Designing a small helical binder for a RelE/ParE family toxin

The target is a bacterial RelE/ParE family toxin from a type II toxin-antitoxin system, with this sequence: MSWDYSISGRALKQLKKLDKQAAAQILGYLDERITGTEDPRQWGKQLKGELNNIWRYRSGNYRILCQLQDDVFIVLVLEAGHRKDIYK

The starting design is a minibinder of 72 residues: DNEDFEASKRRIQKLYLRAYLAIAKGDKAKAKKTIKKLEKLLKRYQGDSKENKEIRKDLRKAIRELKERLAQ

A model of the two together, with the target as the first chain:
């Protein structure tokens, strides 16, 4: 099954606050690695202790925190930004 | 149905972000082309359903924001 991503309101707000290069890098990662994938877990790391299937992706100094929704094949982006602002 | 509605919202979000970044990069041609795609989608959601009204509201807001940013 082919996966896609969706961006939460919080993550969208965060992306719009980033400079253009950072936002482009994060969105490029999602478009290249997540859209159309058969295995979204392949490049991510599951966060232990999380009840809701929470995964983290890494692109350079940027982090993308997601919930994987297996029933609908959607990676929901919960947060996105510089590593210092994600996982403080 | 709900799945078609949600897929349409994801497509709109991706077009919005594509145009947003094109403007930020100074690529006016790509920005204008992408905004035109959003305007065409607006014409396709003309029914009176709650879903179509929500999509039109989102599209109008997105188009207005993008045009304002492009003019700056």
């Amino acid at each position: 099954m082919s996966w896609d991503y969706s961006i939460s309101g919080r993550a969208l707000k965060q992306l719009k606050k980033l400079d253009k290069q950072a936002a482009a890098q994060i969105l490029g990662y999602l478009d290249e690695r997540i859209t159309g994938t058969e295995d979204p877990r392949q490049w991510g790391k599951q966060l232990k202790g999380e009840l809701n299937n929470i995964w983290r992706y890494r692109s350079g100094n940027y982090r993308i925190l997601c919930q994987l929704q297996d029933d609908v094949f959607i990676v929901l982006v919960l947060e996105a930004g510089h590593r210092k602002d994600i996982y403080k | 149905d709900n799945e078609d509605f949600e897929a349409s919202k994801r497509r709109i979000q991706k077009l919005y972000l594509r145009a947003y970044l094109a403007i930020a990069k100074g690529d006016k041609a790509k920005a204008k082309k992408t905004i035109k795609k959003l305007e065409k989608l607006l014409k396709r959601y003309q029914g009176d359903s709650k879903e179509n009204k929500e999509i039109r509201k989102d599209l109008r807001k997105a188009i207005r924001e993008l045009k304002e940013r492009l003019a700056q």

The site spans the target's strand residues Asp4 to Ile7 and Ile74, a helical surface between Leu12 and Leu27, and the loop residue Thr35. The binder covers it mainly with its first helix. Binder Arg10, Gln13 and Lys14 meet the strands, while Tyr16, Leu17, Tyr20, Leu21 and Ala24 meet the helical surface. From the binder's third helix, Glu65 forms a salt bridge with target Lys16.

Every structure and binding effect here is computed, not measured. Each candidate is built from and compared with the parent, meaning the best design so far.

What happens when binder tyrosine 16, in the first helix, changes to isoleucine? Predicted affinity is far lower. The tyrosine lies against target Lys16 and hydrogen bonds to it, whereas the candidate has no reliable modelled placement. Isoleucine has neither the ring nor the hydroxyl, which may explain the loss.

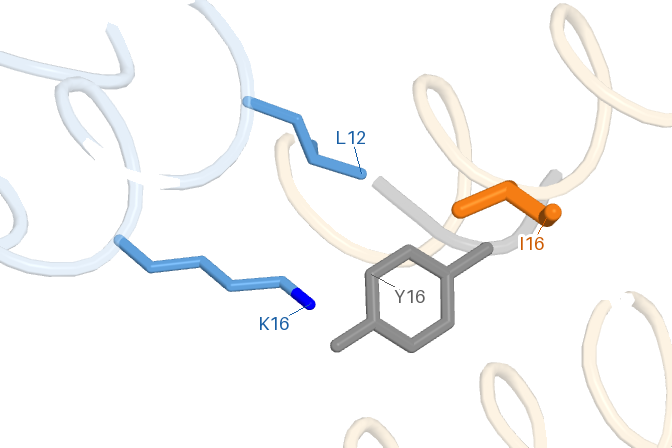
Tyrosine 16 to isoleucine, with the old side chain in gray, the new one in orange and target Leu12 and Lys16 in blue. In every panel, a dashed line is a polar contact in that particular model; the text counts only contacts that most of the models share.

How does glutamine 13 to phenylalanine, a turn earlier in the same helix, fare? It is predicted to be very damaging. The glutamine touches target Ile7 and hydrogen bonds to its backbone. Phenylalanine adds a rigid ring and cannot make that bond, though the modelled complex is too uncertain to show which matters.

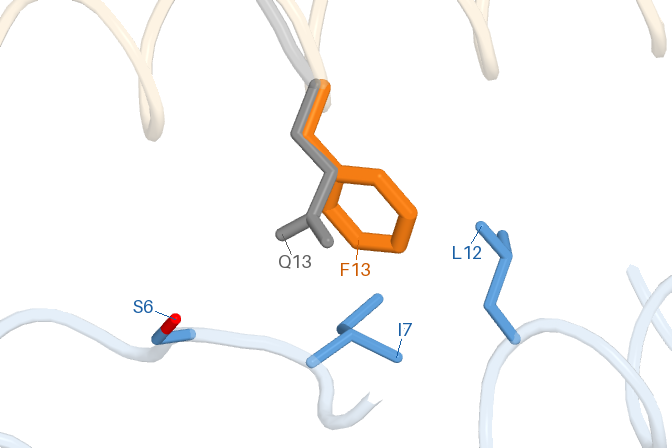
Glutamine 13 to phenylalanine, overlaid on the parent's pose near target Ser6, Ile7 and Leu12.

What about glutamine 13 to methionine together with leucine 17 to phenylalanine? This candidate is much less likely to bind, by the model, and its position on the target is unresolved. Methionine gives up the hydrogen bond to target Ile7, and phenylalanine may crowd the spot where leucine rests on target Leu12 and Leu27. Neither substitution can be blamed alone.

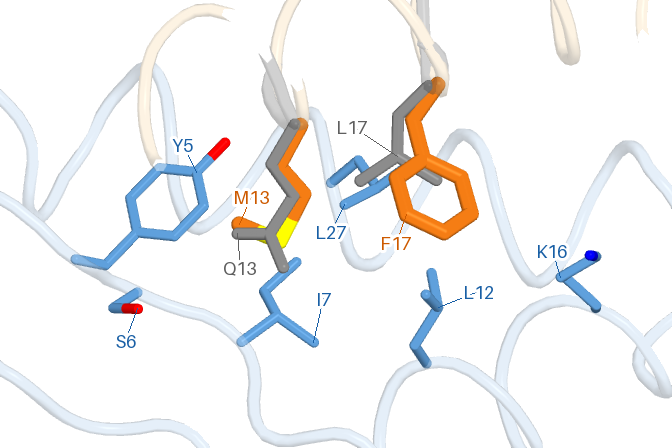
Glutamine 13 to methionine and leucine 17 to phenylalanine, overlaid on the parent's pose near target Ile7, Leu12 and Leu27.

What if arginine 10 and glutamine 13 both change to tyrosine? The pair is predicted to destabilize the complex greatly. In the parent's first helix, Arg10 forms a salt bridge with target Asp4 and leans on Ser6 and Ile74. The tyrosines remove that positive charge and the amide that bonds to target Ile7, and no dependable arrangement emerges in their place.

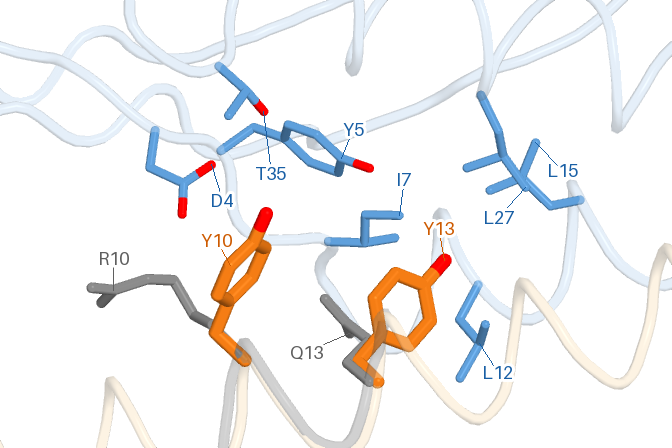
Arginine 10 and glutamine 13 to tyrosine, overlaid on the parent's pose near target Asp4, Tyr5, Ile7 and Leu12.

How do tyrosine 16 to tryptophan and tyrosine 20 to glutamine work together? The candidate is predicted to bind far more weakly. Both tyrosines, a helical turn apart, lie against target Lys16. Enlarging one ring and removing the other plausibly spoils the fit around the lysine's long side chain, but there are no trustworthy new contacts to confirm this.

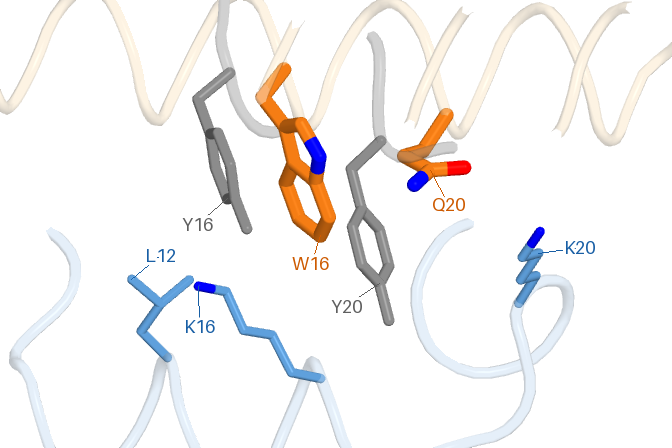
Tyrosine 16 to tryptophan and tyrosine 20 to glutamine, with target Leu12, Lys16 and Lys20.

What follows from changing lysine 14 and leucine 21, both in the first helix, to isoleucine? Predicted affinity is much lower, and the model cannot place the binder with assurance. Binder Lys14 pairs with target Asp4, touches Tyr5 and hydrogen bonds to Thr35, while binder Leu21 covers target Ala23 and Ala24. Isoleucine cannot supply the polar contacts, and its branch near the backbone may fit the alanines less well. Either could contribute.

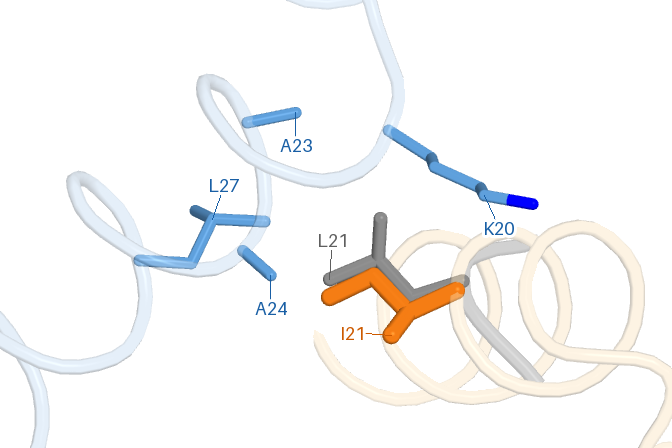
Leucine 21 to isoleucine, overlaid on the parent's pose near target Lys20, Ala23, Ala24 and Leu27.

What does lysine 25 to phenylalanine do, toward the end of the first helix? It is predicted to be highly advantageous, and this candidate replaces the starting design as the parent. The lysine only grazes target Lys20 and Ala24, but the phenylalanine settles against both and against Gln21. The ring probably extends the packed surface, and removing a positive charge beside target Lys20 may also help.

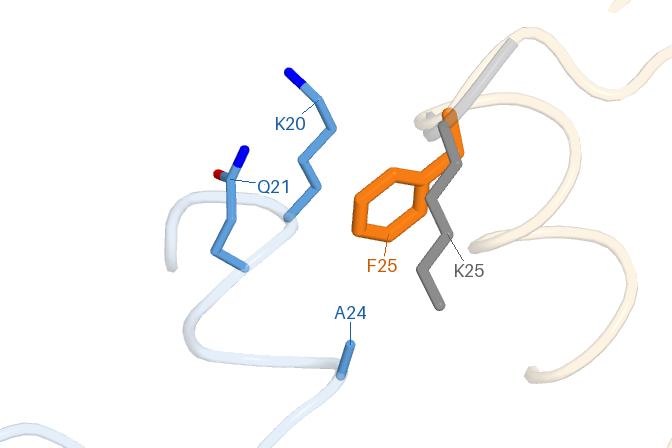
Lysine 25 to phenylalanine, with target Lys20, Gln21 and Ala24.

With Phe25 in place, how does binder lysine 14 to arginine compare? The candidate is predicted to bind more weakly, so lysine stays. Arginine keeps the salt bridge to target Asp4 and adds hydrogen bonds to the backbone and side chain of Tyr5, but loses the bond to Thr35. Lysine's particular reach and shape seem to matter beyond its charge, and added hydrogen bonds need not mean a better fit.

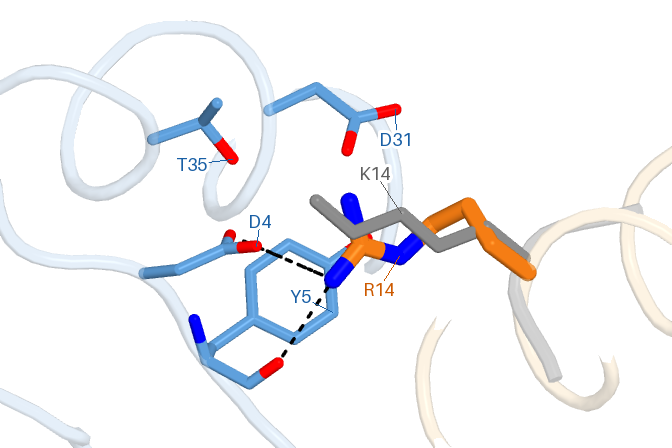
Lysine 14 to arginine, with target Asp4, Tyr5, Asp31 and Thr35.

What comes of glutamine 13 to isoleucine combined with phenylalanine 25 to leucine? Together they are predicted to be very damaging. Binder Ile13 touches target Ile7 and Leu12 without the backbone hydrogen bond, and Leu25 reaches target Lys20 and Gln21 but no longer Ala24. Binder Arg10 also loses its salt bridge to target Asp4, and Lys14 its bond to target Thr35. Gains elsewhere, including a salt bridge from binder Arg18 to target Asp31, apparently do not compensate.

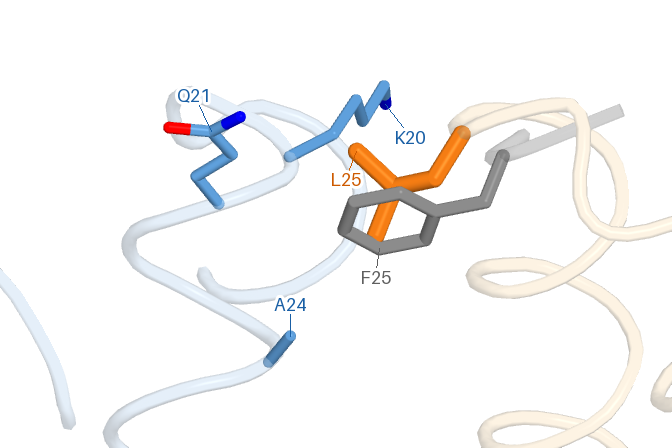
Phenylalanine 25 to leucine, with target Lys20, Gln21 and Ala24.

How does the binder respond to tyrosine 20 to isoleucine alone? It is far less likely to bind, by the model, which finds no convincing placement. In this parent, Tyr20 rests on target Lys16 and hydrogen bonds to its backbone. A shorter side chain without a hydroxyl probably cannot fill both roles.

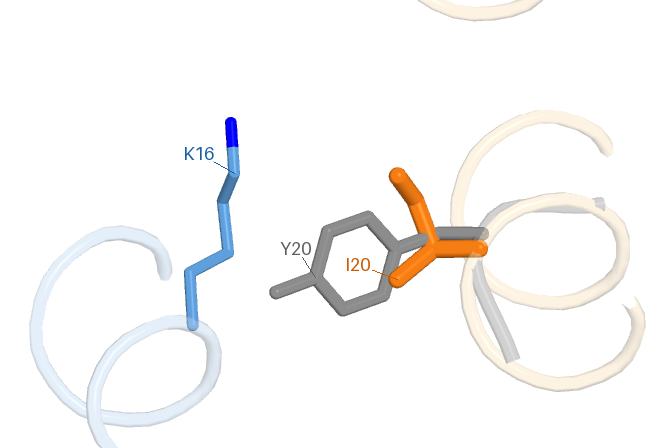
Tyrosine 20 to isoleucine, overlaid on the parent's pose beside target Lys16.

What is the effect of binder glutamine 13 to tryptophan? Predicted affinity is far lower, and the bound geometry is uncertain. Tryptophan can donate a hydrogen bond, but its broad, rigid ring seems a poor replacement for a slender amide that reaches the backbone of target Ile7.

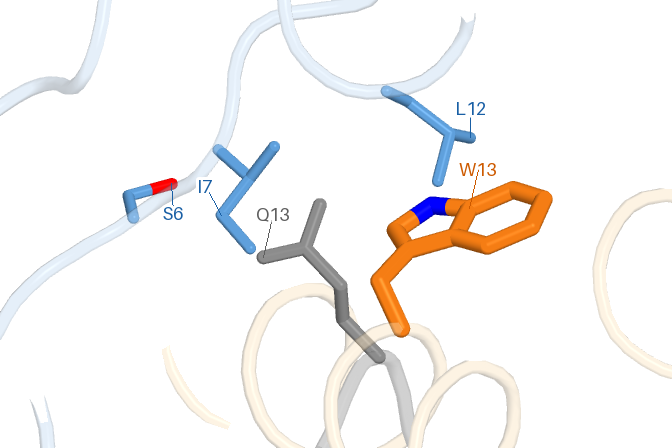
Glutamine 13 to tryptophan, with target Ser6, Ile7 and Leu12.

What about tyrosine 16 to leucine with phenylalanine 25 to arginine? These substitutions are predicted to destabilize the complex severely. Leucine cannot keep the hydrogen bond to target Lys16, and arginine puts a positive charge where the ring lay against target Lys20, Gln21 and Ala24. Both are plausible costs, but the candidate yields no credible structure and does not separate them.

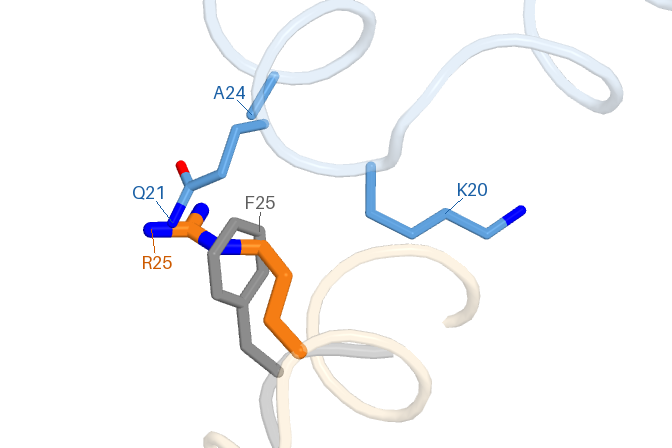
Phenylalanine 25 to arginine, with target Lys20, Gln21 and Ala24.

How does binder glutamine 13 to arginine turn out? The candidate is predicted to bind much more weakly. Arginine leaves target Ile7 and lies along Ser8, Gly9 and Leu12. Binder Arg10 loses target Asp4 and Ile74, while binder Lys14 trades its bond to target Thr35 for one to the Tyr5 backbone. Despite extra packing by binder Tyr16, the substitution appears to unsettle the strand side of the interface.

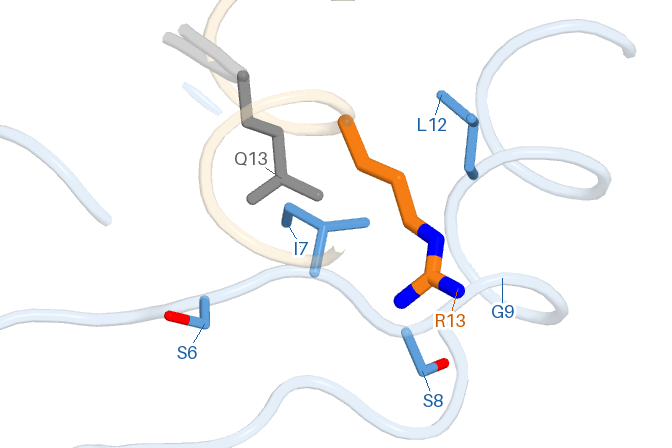
Glutamine 13 to arginine, with target Ser6, Ile7, Ser8, Gly9 and Leu12.

What happens with glutamate 6 to tyrosine in the first helix and leucine 41 to isoleucine in the second? Predicted affinity is higher, and both join Phe25 in the new parent. Neither position holds a lasting contact with the target before or after, so the contacts do not explain the gain. An effect on the binder's own fold is possible, from either substitution or both.

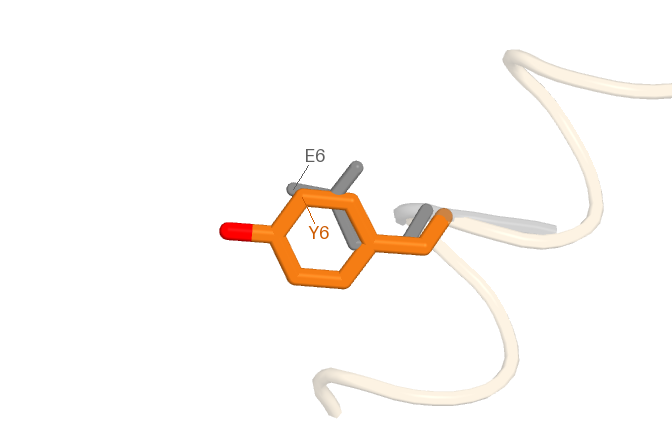
Glutamate 6 to tyrosine, with no target residue near enough to draw.

What results from glutamine 13 to methionine with alanine 24 to glutamine in the binder's first helix? The pair is predicted to be tolerated, with no clear gain, and is not kept. Binder Met13 lies against target Ile7 and Leu12 without the hydrogen bond. Where the alanine touched target Lys20, Gln24 bonds to the backbone of target Lys16 and Leu18. Among other shifts, binder Arg18 gains a salt bridge to target Asp31, while Leu21 leaves target Ala23 and Ala24. Gains and losses may cancel, and the bond to Ile7 is evidently dispensable in this setting.

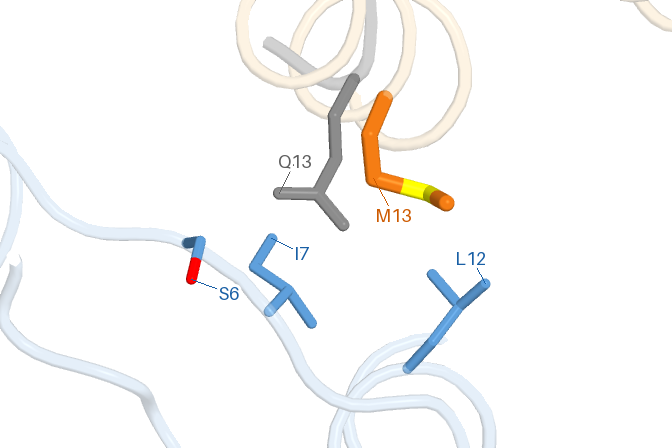
Glutamine 13 to methionine, with target Ser6, Ile7 and Leu12.

How does glutamate 65 to proline, in the binder's third helix, affect the complex? It is predicted to destabilize it. The salt bridge to target Lys16 disappears, and proline makes no lasting contact in return. Proline also lacks the backbone hydrogen that helices use for bonding, so part of the cost may lie in the fold.

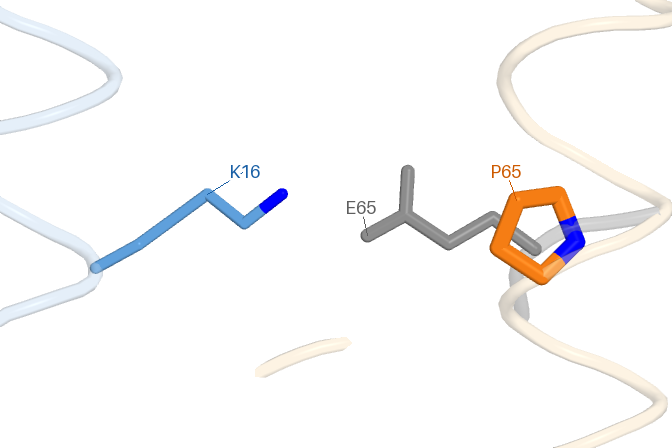
Glutamate 65 to proline, with target Lys16.

What if binder alanine 24 changes to glycine? Predicted affinity is about the same, and the parent is retained. Glycine hardly reaches target Lys20, but binder Leu21 picks up that contact, perhaps compensating. The salt bridge from binder Glu65 to target Lys16 is also lost, which suggests that its loss alone may not explain the proline result.

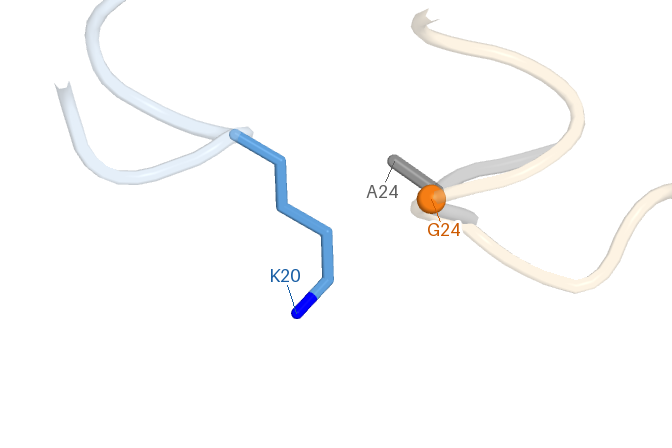
Alanine 24 to glycine, with target Lys20.

What does lysine 40 to arginine do in the binder's second helix? The candidate is about as likely to bind as the parent, by the model, and is not carried forward. The charge is preserved, and neither side chain consistently meets the target.

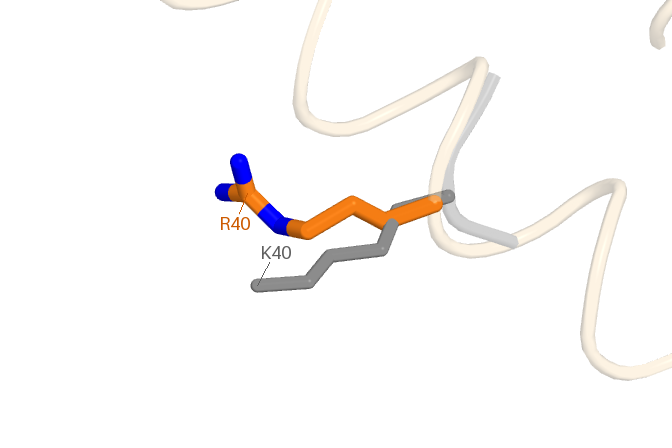
Lysine 40 to arginine, with no target residue close enough to show.

How does aspartate 4 to glutamate, early in the binder's first helix, compare? It is predicted to be tolerated without improving on the parent, which stays. The acidic side chain grows by one carbon and still makes no regular contact with the target.

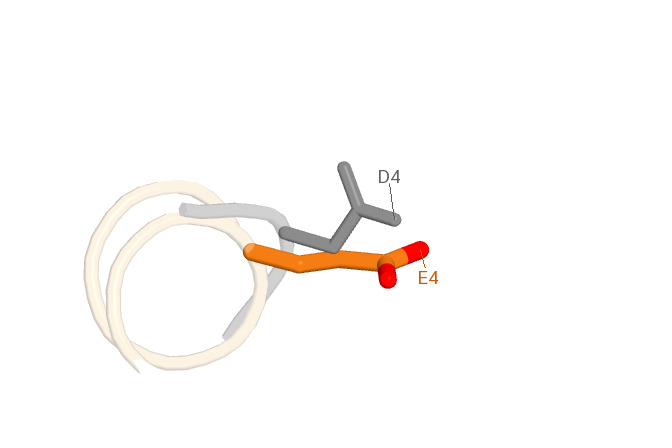
Binder aspartate 4 to glutamate, with no target residue within drawing range.

The best design overall carries glutamate 6 to tyrosine, lysine 25 to phenylalanine and leucine 41 to isoleucine. It is predicted to bind far more tightly than the starting design, through a confidently modelled interface.

Its sequence is: DNEDFYASKRRIQKLYLRAYLAIAFGDKAKAKKTIKKLEKILKRYQGDSKENKEIRKDLRKAIRELKERLAQ

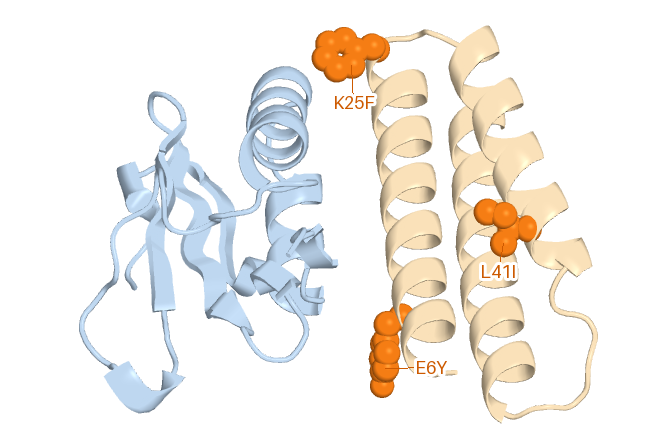
The final complex, with the target in pale blue, the binder in pale orange and the side chains that differ from the start as orange spheres.

For this target, the predictions favor a helix that is polar toward the strands and aromatic or hydrophobic toward the helical surface. On the strand side, that means binder Arg10 and Lys14 beside target Asp4, with lysine preferred to arginine at 14, and Gln13 at the backbone of target Ile7. Aromatic residues and arginine fare badly at 13, and methionine holds level only in the candidate that also has Gln24.

On the helical side, the predictions favor binder Tyr16 and Tyr20 around target Lys16, with Glu65 nearby, and they disfavor isoleucine at either tyrosine and proline at 65. Binder Leu17 and Leu21 supply hydrophobic packing, although neither is tested alone. Binder position 24 accepts alanine or glycine. The clearest predicted gain comes from phenylalanine at 25, against target Lys20, Gln21 and Ala24. Away from the interface, binder Tyr6 and Ile41 are favored as a pair, for reasons the contacts do not reveal.